Researcher: How does an antibody grip a mostly helical surface where oily, aromatic side chains lie among arginines and acidic residues? That is the problem at this site on Pseudomonas DNA polymerase III subunit delta.

The target sequence is: MNQHDQAAGLRQWAQQRVAQPTLMLFGSAKEAALAEQTLERWHRQGQRWVGDPACWQVRAVDNYRSDLPERWGVWIDSDLDAFRRTFTTLRRLREQGGPVQVLALHAGFAQQGLLNNLREAVQRYLGVRLLLITETHT

The starting antibody Fv is: VH: QVELVQSGAEVKKPGESLKISCKGSGYTFTRGYIGWVRQAPGKGLEWMGEIYPGNSNTRYSPSFQGQVTISADKSISTAYLQWSSLKASDTAMYYCARRKRIGTEYDYWGQGTLVTVSS VL: DIALTQPASVSGSPGQSITISCTGTSSDIGELELVSWYQQHPGKAPKLMIYEVSKRPSGVSNRFSGSKSGNTASLTISGLQAEDEADYYCSSIDLTKGMKVFGGGTKLTVL

In silico complex, binder last:
Amino acid sequence: MNQHDQAAGLRQWAQQRVAQPTLMLFGSAKEAALAEQTLERWHRQGQRWVGDPACWQVRAVDNYRSDLPERWGVWIDSDLDAFRRTFTTLRRLREQGGPVQVLALHAGFAQQGLLNNLREAVQRYLGVRLLLITETHT
Amino acid sequence: QVELVQSGAEVKKPGESLKISCKGSGYTFTRGYIGWVRQAPGKGLEWMGEIYPGNSNTRYSPSFQGQVTISADKSISTAYLQWSSLKASDTAMYYCARRKRIGTEYDYWGQGTLVTVSS
Amino acid sequence: DIALTQPASVSGSPGQSITISCTGTSSDIGELELVSWYQQHPGKAPKLMIYEVSKRPSGVSNRFSGSKSGNTASLTISGLQAEDEADYYCSSIDLTKGMKVFGGGTKLTVL
Repeated sequence: MNQHDQAAGLRQWAQQRVAQPTLMLFGSAKEAALAEQTLERWHRQGQRWVGDPACWQVRAVDNYRSDLPERWGVWIDSDLDAFRRTFTTLRRLREQGGPVQVLALHAGFAQQGLLNNLREAVQRYLGVRLLLITETHT
Repeated sequence: QVELVQSGAEVKKPGESLKISCKGSGYTFTRGYIGWVRQAPGKGLEWMGEIYPGNSNTRYSPSFQGQVTISADKSISTAYLQWSSLKASDTAMYYCARRKRIGTEYDYWGQGTLVTVSS
Repeated sequence: DIALTQPASVSGSPGQSITISCTGTSSDIGELELVSWYQQHPGKAPKLMIYEVSKRPSGVSNRFSGSKSGNTASLTISGLQAEDEADYYCSSIDLTKGMKVFGGGTKLTVL
């Protein structure tokens, strides 16, 4: 549906060319470790923008500050309440003046259409573009 | 000063087409969403969908997807709700309502358009 | 389908406080922190009374207040007056469908 917007948003989100990019994760240290695993999975699946996963720093924080690096992500758990928690997390990020584009990370749990509906709600009600990576099964 | 003025009541037969309007004033029309809400006689409010007139981005409730068309003409600050073929079950009051780009609440409502569909 | 459950009716006497509840289902992803409340008098358009759980728009009496506990939002009307007799609807979002939803409505009768 809005795949052109997502592709352009991901290119913009990733375009900063640094030797050791930083992914800021609005979340916990446990989620940061999961995000590292997700970057490795995406690399194996051919997501070229990831580059070498070992070059990413993943930093978990509880609060937004404008002096932090610009690439932000959020971890989406796979349980039924995860969407409510993710929406609330993104609302808090926005209330703190956070970025309008945020990468979605998850364990690869696929519920067709559900993540897209969350993206729609987040865009329409929070003004945040949630960037979803389309994964291929192998 | 924000005002939403809807078109007048309609009496129609099943199978006829209909397009009702909602004209906004007192704010920048292209910077807020216009939602449509149905209320069948004696029943509650049902969200039908909404449009962002600035870019025509439109979302429908699954219950109304394919049943109606929501559109806007930003040059005259007007949103529309349209049926290609009315059913008797479309008899209801139809409200338009505005919200800001960020947030969920409808802070201003039109007066409503009563649509009656009977043979 | 998402459900925001409200009692069908509540009643109170002038001067009393009453509370109208709005409960989302635990299996539905309704975001109650963005709950809004609307008042509708017969034959009239709805009017926004409360948004973001507890905020009042300009021009709404401070007799109207909102709160949330767990998966239940509440609208409280203190100093009940005859003109408060109306239908009241809560609203939130269904995150699994990416859409707005309304509760079934509560008829408030002032005795």

Modeller: Every structure and binding outcome here is a computed prediction, and none is measured. H: and L: mark the binder's heavy and light chains, numbered sequentially, while target residues have no prefix. Each mutant is built on the incumbent, the best design so far, and replaces it only if predicted to bind better.

Researcher: In the model, does L:L95T tighten or loosen the complex?

Modeller: It loosens it greatly. This CDR-L3 leucine rests against F83, R84 and F87, and the mutant has no reliable pose. Threonine is probably too short and polar for that aromatic patch.

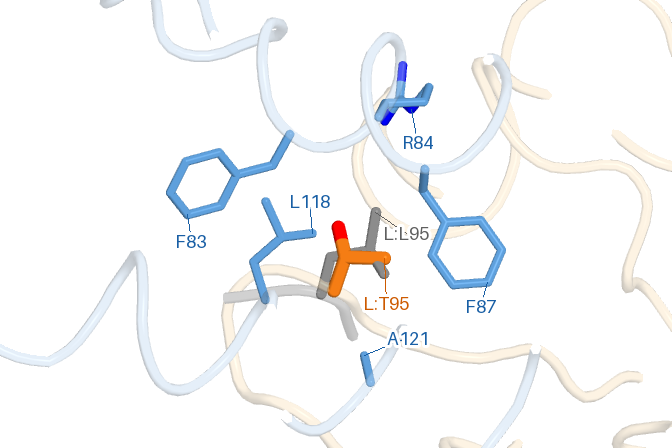
L:L95T overlaid on the earlier pose near F83, R84, F87, L118 and A121, with the old side chain gray, the new orange and target residues blue. In every panel, a dashed line is a polar contact in that particular model; a bond that most other predictions lack is treated as absent in the text.

Researcher: Does H:R99V bind more tightly or more loosely than the incumbent?

Modeller: Far more loosely, the model predicts. In CDR-H3, the arginine hydrogen-bonds to the R124 backbone and leans on Y125, despite the positive charge of R124 nearby. Valine's side chain cannot make that bond, and no dependable pose emerges.

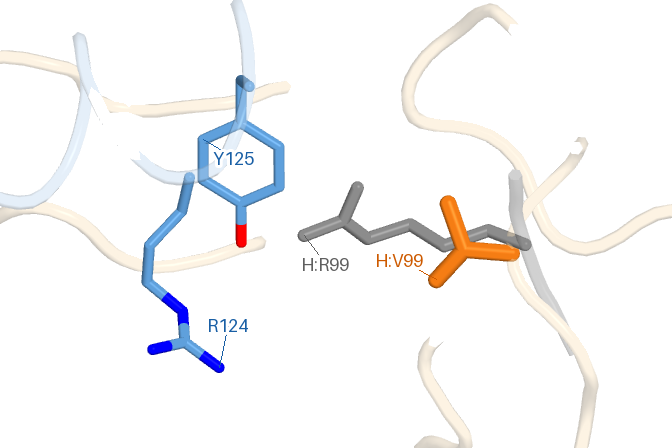
H:R99V overlaid on the earlier pose, with R124 and Y125.

Researcher: With H:E50R as the only difference, would binding remain the same?

Modeller: No, predicted binding falls sharply. This CDR-H2 glutamate forms a salt bridge with R124. The mutant cannot be placed confidently, but reversing the charge presumably turns attraction into repulsion.

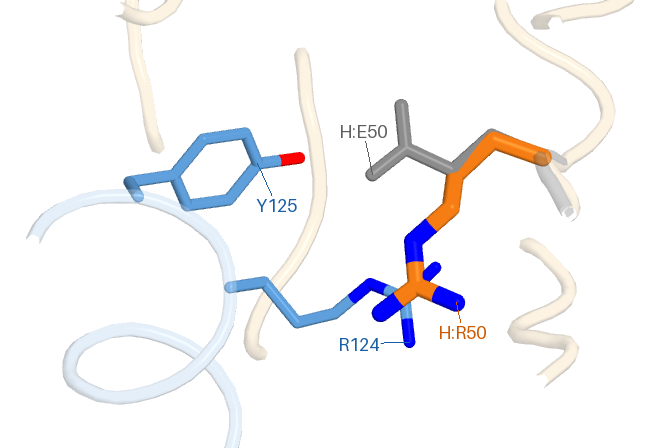
H:E50R overlaid on the earlier pose, with R124 and Y125.

Researcher: Does H:N57Y tighten or loosen the modelled complex?

Modeller: It loosens it. The CDR-H2 asparagine hydrogen-bonds to R124. A bulky ring may be unable to reproduce that bond, though the mutant's pose is uncertain.

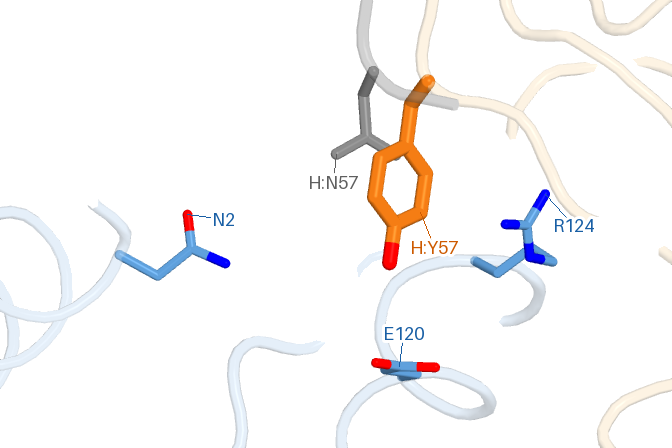
H:N57Y with N2, E120 and R124.

Researcher: Is H:R59E a tighter or looser binder than the incumbent?

Modeller: Looser, by prediction. This CDR-H2 arginine hydrogen-bonds to N117 and lies against R124. Glutamate gives no trustworthy pose, so a charge opposite to that of R124 seems insufficient here.

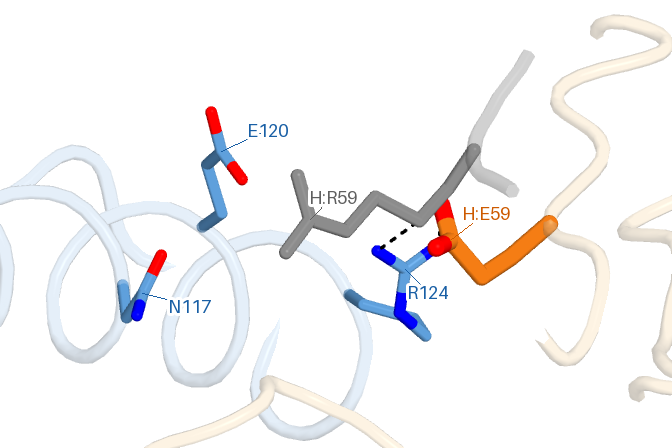
H:R59E with N117, E120 and R124.

Researcher: Would H:R59N leave binding the same?

Modeller: No, computed binding decreases, again without a settled pose. Asparagine and glutamate are both shorter than arginine, which suggests that touching N117 and R124 together takes reach.

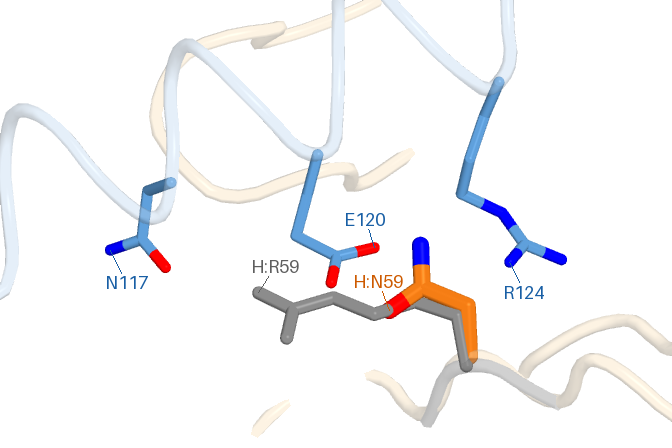
H:R59N overlaid on the earlier pose, with N117, E120 and R124.

Researcher: Does L:L95F tighten or loosen the complex?

Modeller: It loosens the modelled complex, though less than threonine does, and its pose is unclear. Phenylalanine keeps leucine's hydrophobic character, but may fit less well against F83, R84 and F87.

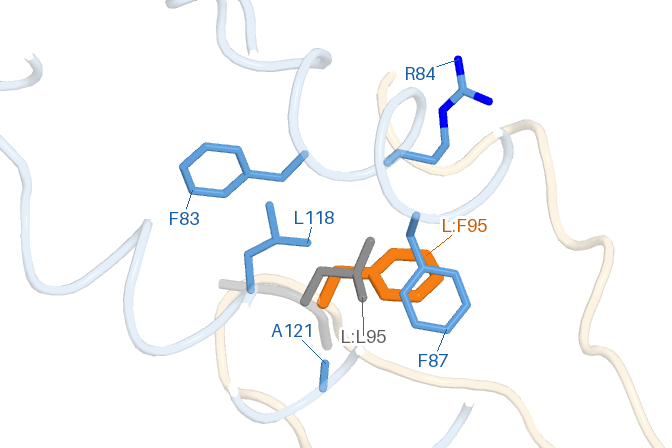
L:L95F with F83, R84, F87, L118 and A121.

Researcher: Does H:R99I hold the target more tightly or more loosely?

Modeller: Far more loosely in the prediction, with no convincing pose. Like valine, isoleucine has no side-chain donor for the R124 backbone, and hydrophobic bulk apparently cannot compensate.

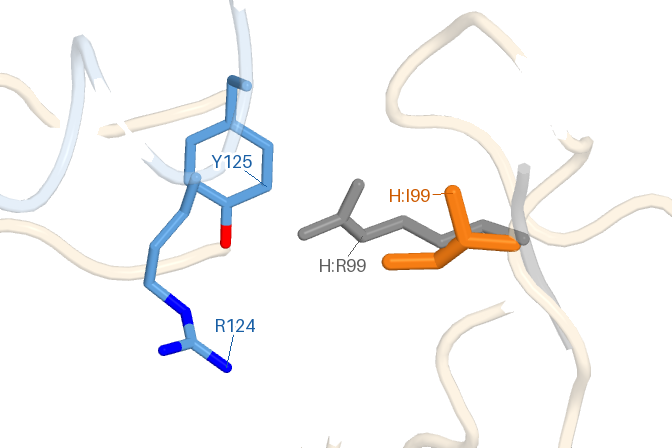
H:R99I overlaid on the earlier pose, with R124 and Y125.

Researcher: Would binding stay the same with H:E50M alone?

Modeller: No, it is predicted to decrease, and the pose is unresolved. Methionine cannot form the salt bridge with R124. It costs less than arginine here, plausibly because it adds no repulsion.

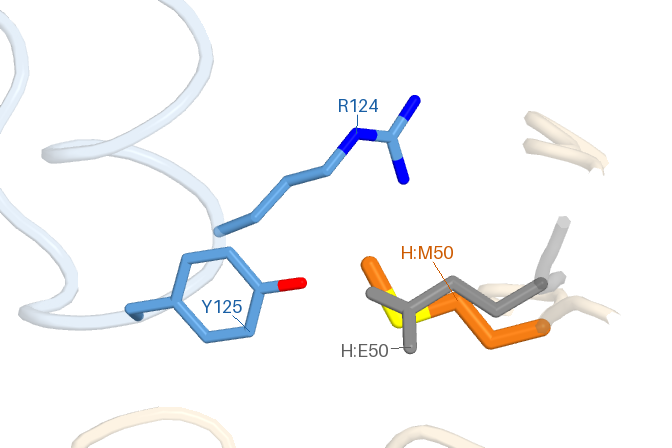
H:E50M with R124 and Y125.

Researcher: In the model, does H:T104S tighten or loosen the complex?

Modeller: It tightens it greatly, and this mutant becomes the incumbent. Threonine and serine both sit against Y125 from CDR-H3, so the contacts do not explain the gain. Losing a methyl group might let the loop settle more comfortably.

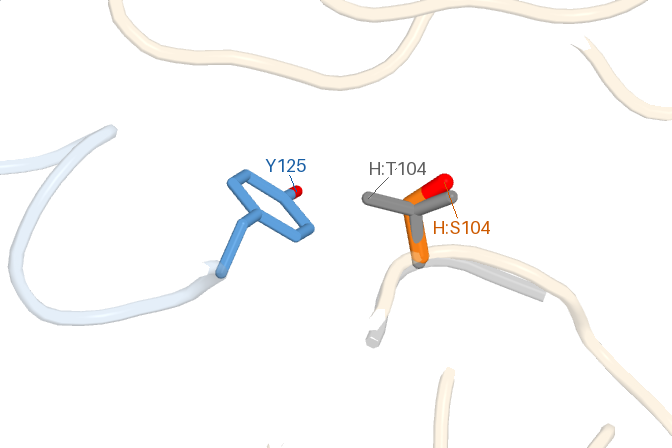
H:T104S with Y125.

Researcher: Does H:G103Y bind more tightly or more loosely than this new incumbent?

Modeller: Far more loosely, by prediction. This CDR-H3 glycine makes a backbone-to-backbone hydrogen bond with Y125. The mutant lacks a reliable pose, and so close an approach probably leaves no room for a ring.

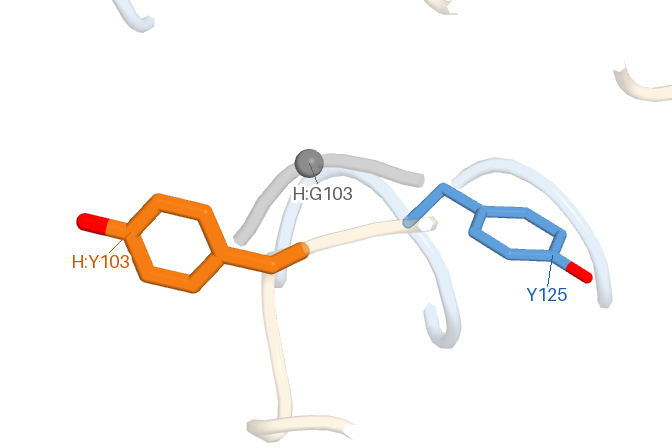
H:G103Y with Y125.

Researcher: If L:G98A were the only difference, would binding remain the same?

Modeller: No, predicted binding increases, and the edit joins H:T104S in the incumbent. The CDR-L3 glycine only grazes N117 and A121, whereas alanine nestles against both and against E120. Its methyl group seems to fill a small gap beside the helix.

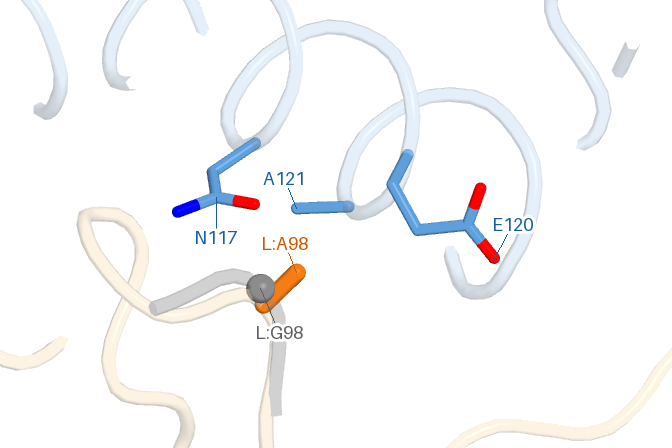
L:G98A with N117, E120 and A121.

Researcher: Does H:Y33K tighten or loosen the modelled complex?

Modeller: It loosens it. The CDR-H1 tyrosine lies against R124. Lysine hydrogen-bonds to that residue's backbone instead, but puts two positive charges close together. Repulsion and lost ring contact likely outweigh the new bond.

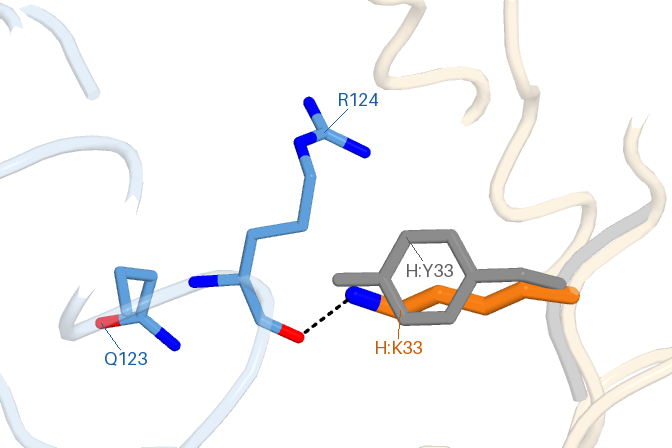
H:Y33K with Q123 and R124.

Researcher: Is L:G30K a tighter or looser binder?

Modeller: Tighter in the model, so the incumbent takes this edit too. The CDR-L1 glycine has no consistent target contact, while lysine rests on D81 and makes a backbone hydrogen bond with it. Nearby, L:E31 gains a salt bridge with R84, and L:E33 gains contact with F87 and a hydrogen bond to T88. The benefit may therefore be spread across the loop.

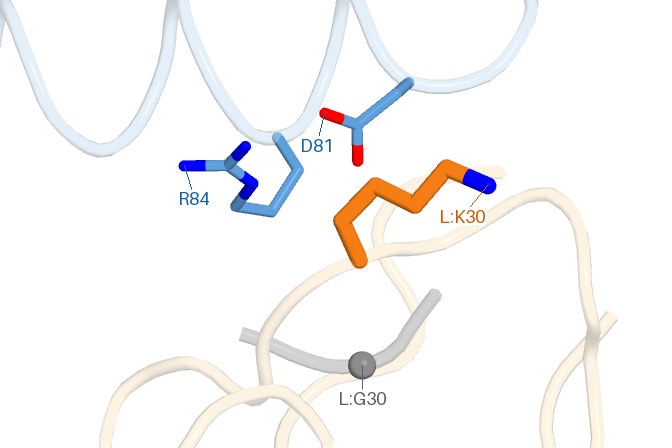
L:G30K with D81 and R84, the old binder overlaid on the new pose.

Researcher: Would L:L34I leave binding unchanged?

Modeller: No, computed binding decreases. Both side chains touch F87, but other CDR-L1 contacts shift. L:D28 leaves L80 for a salt bridge with R84, L:S26 gains a hydrogen bond to R84, and L:K30 loses its hold on D81. Branching nearer the backbone may nudge the loop into a poorer arrangement.

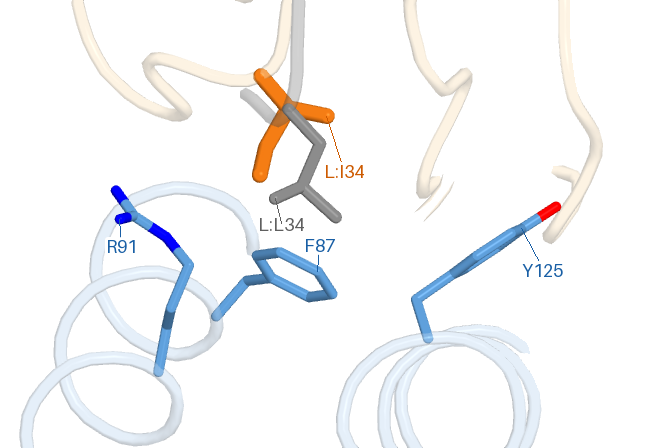
L:L34I with F87, R91 and Y125.

Researcher: Does L:E52S tighten or loosen the complex?

Modeller: Neither; modelled binding is about the same, and the incumbent stays. This CDR-L2 glutamate sits near the similarly charged E95, while serine makes no lasting contact. Any repulsion relieved appears to matter little.

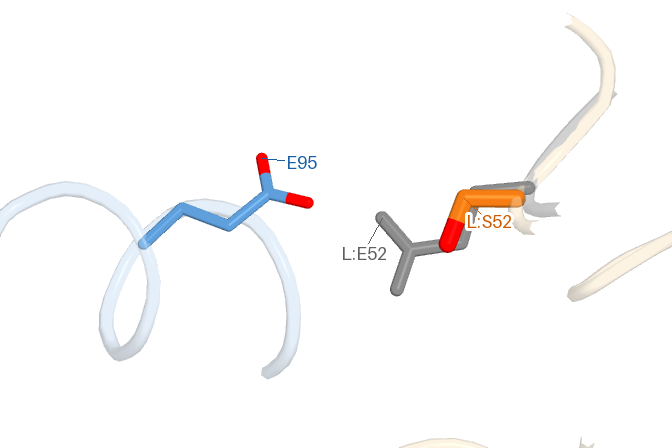
L:E52S with E95.

Researcher: Does L:A98L bind more tightly or more loosely than the incumbent?

Modeller: More loosely, the model predicts. Leucine keeps contact with E120 and A121 but loses N117. H:R59 loses its N117 hydrogen bond and E120 contact, and L:D28 leaves L80, although L:L34 gains contact with R91. The gap seems to suit a methyl group better than a large side chain.

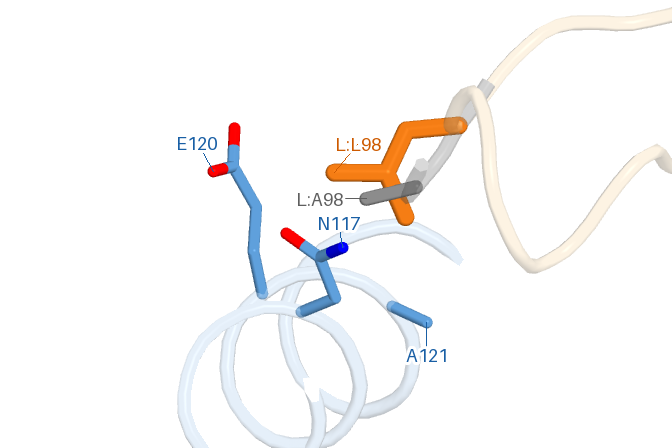
L:A98L with N117, E120 and A121.

Researcher: Which design ranks best overall?

Modeller: The one carrying H:T104S + L:G98A + L:G30K. It is predicted to bind far better than the start, with a confidently modelled interface.

Its sequence is: VH: QVELVQSGAEVKKPGESLKISCKGSGYTFTRGYIGWVRQAPGKGLEWMGEIYPGNSNTRYSPSFQGQVTISADKSISTAYLQWSSLKASDTAMYYCARRKRIGSEYDYWGQGTLVTVSS VL: DIALTQPASVSGSPGQSITISCTGTSSDIKELELVSWYQQHPGKAPKLMIYEVSKRPSGVSNRFSGSKSGNTASLTISGLQAEDEADYYCSSIDLTKAMKVFGGGTKLTVL

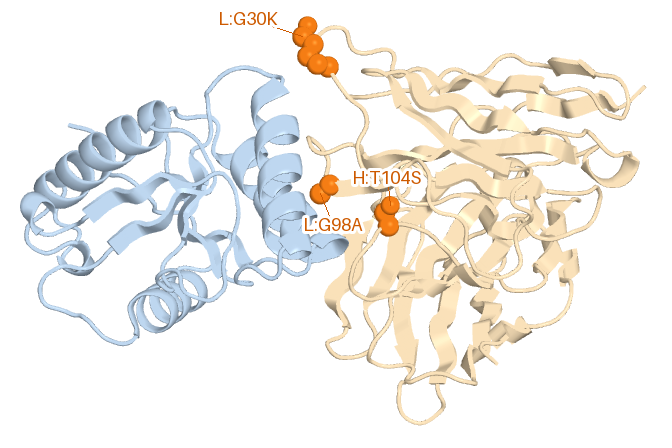
The whole final complex, target pale blue and binder pale orange, with side chains that differ from the start as orange spheres.

Researcher: What does this target want from a binder?

Modeller: The predictions favor surrounding R124 with an acid at H:50, an aromatic ring at H:33, a compact hydrogen-bonding residue at H:57, and arginines at H:59 and H:99 that reach N117 and the R124 backbone, respectively. Beside Y125 they favor small residues, glycine at H:103 and serine at H:104.

In the light chain they favor leucines at L:95 and L:34 against F87, alanine at L:98, and lysine at L:30 beside D81, while L:52 accepts glutamate or serine. They disfavor positive charge at H:33 or H:50, shorter replacements for those two arginines, bulk at H:57, H:103 or L:98, and even the hydrophobic substitutes tried for the two leucines.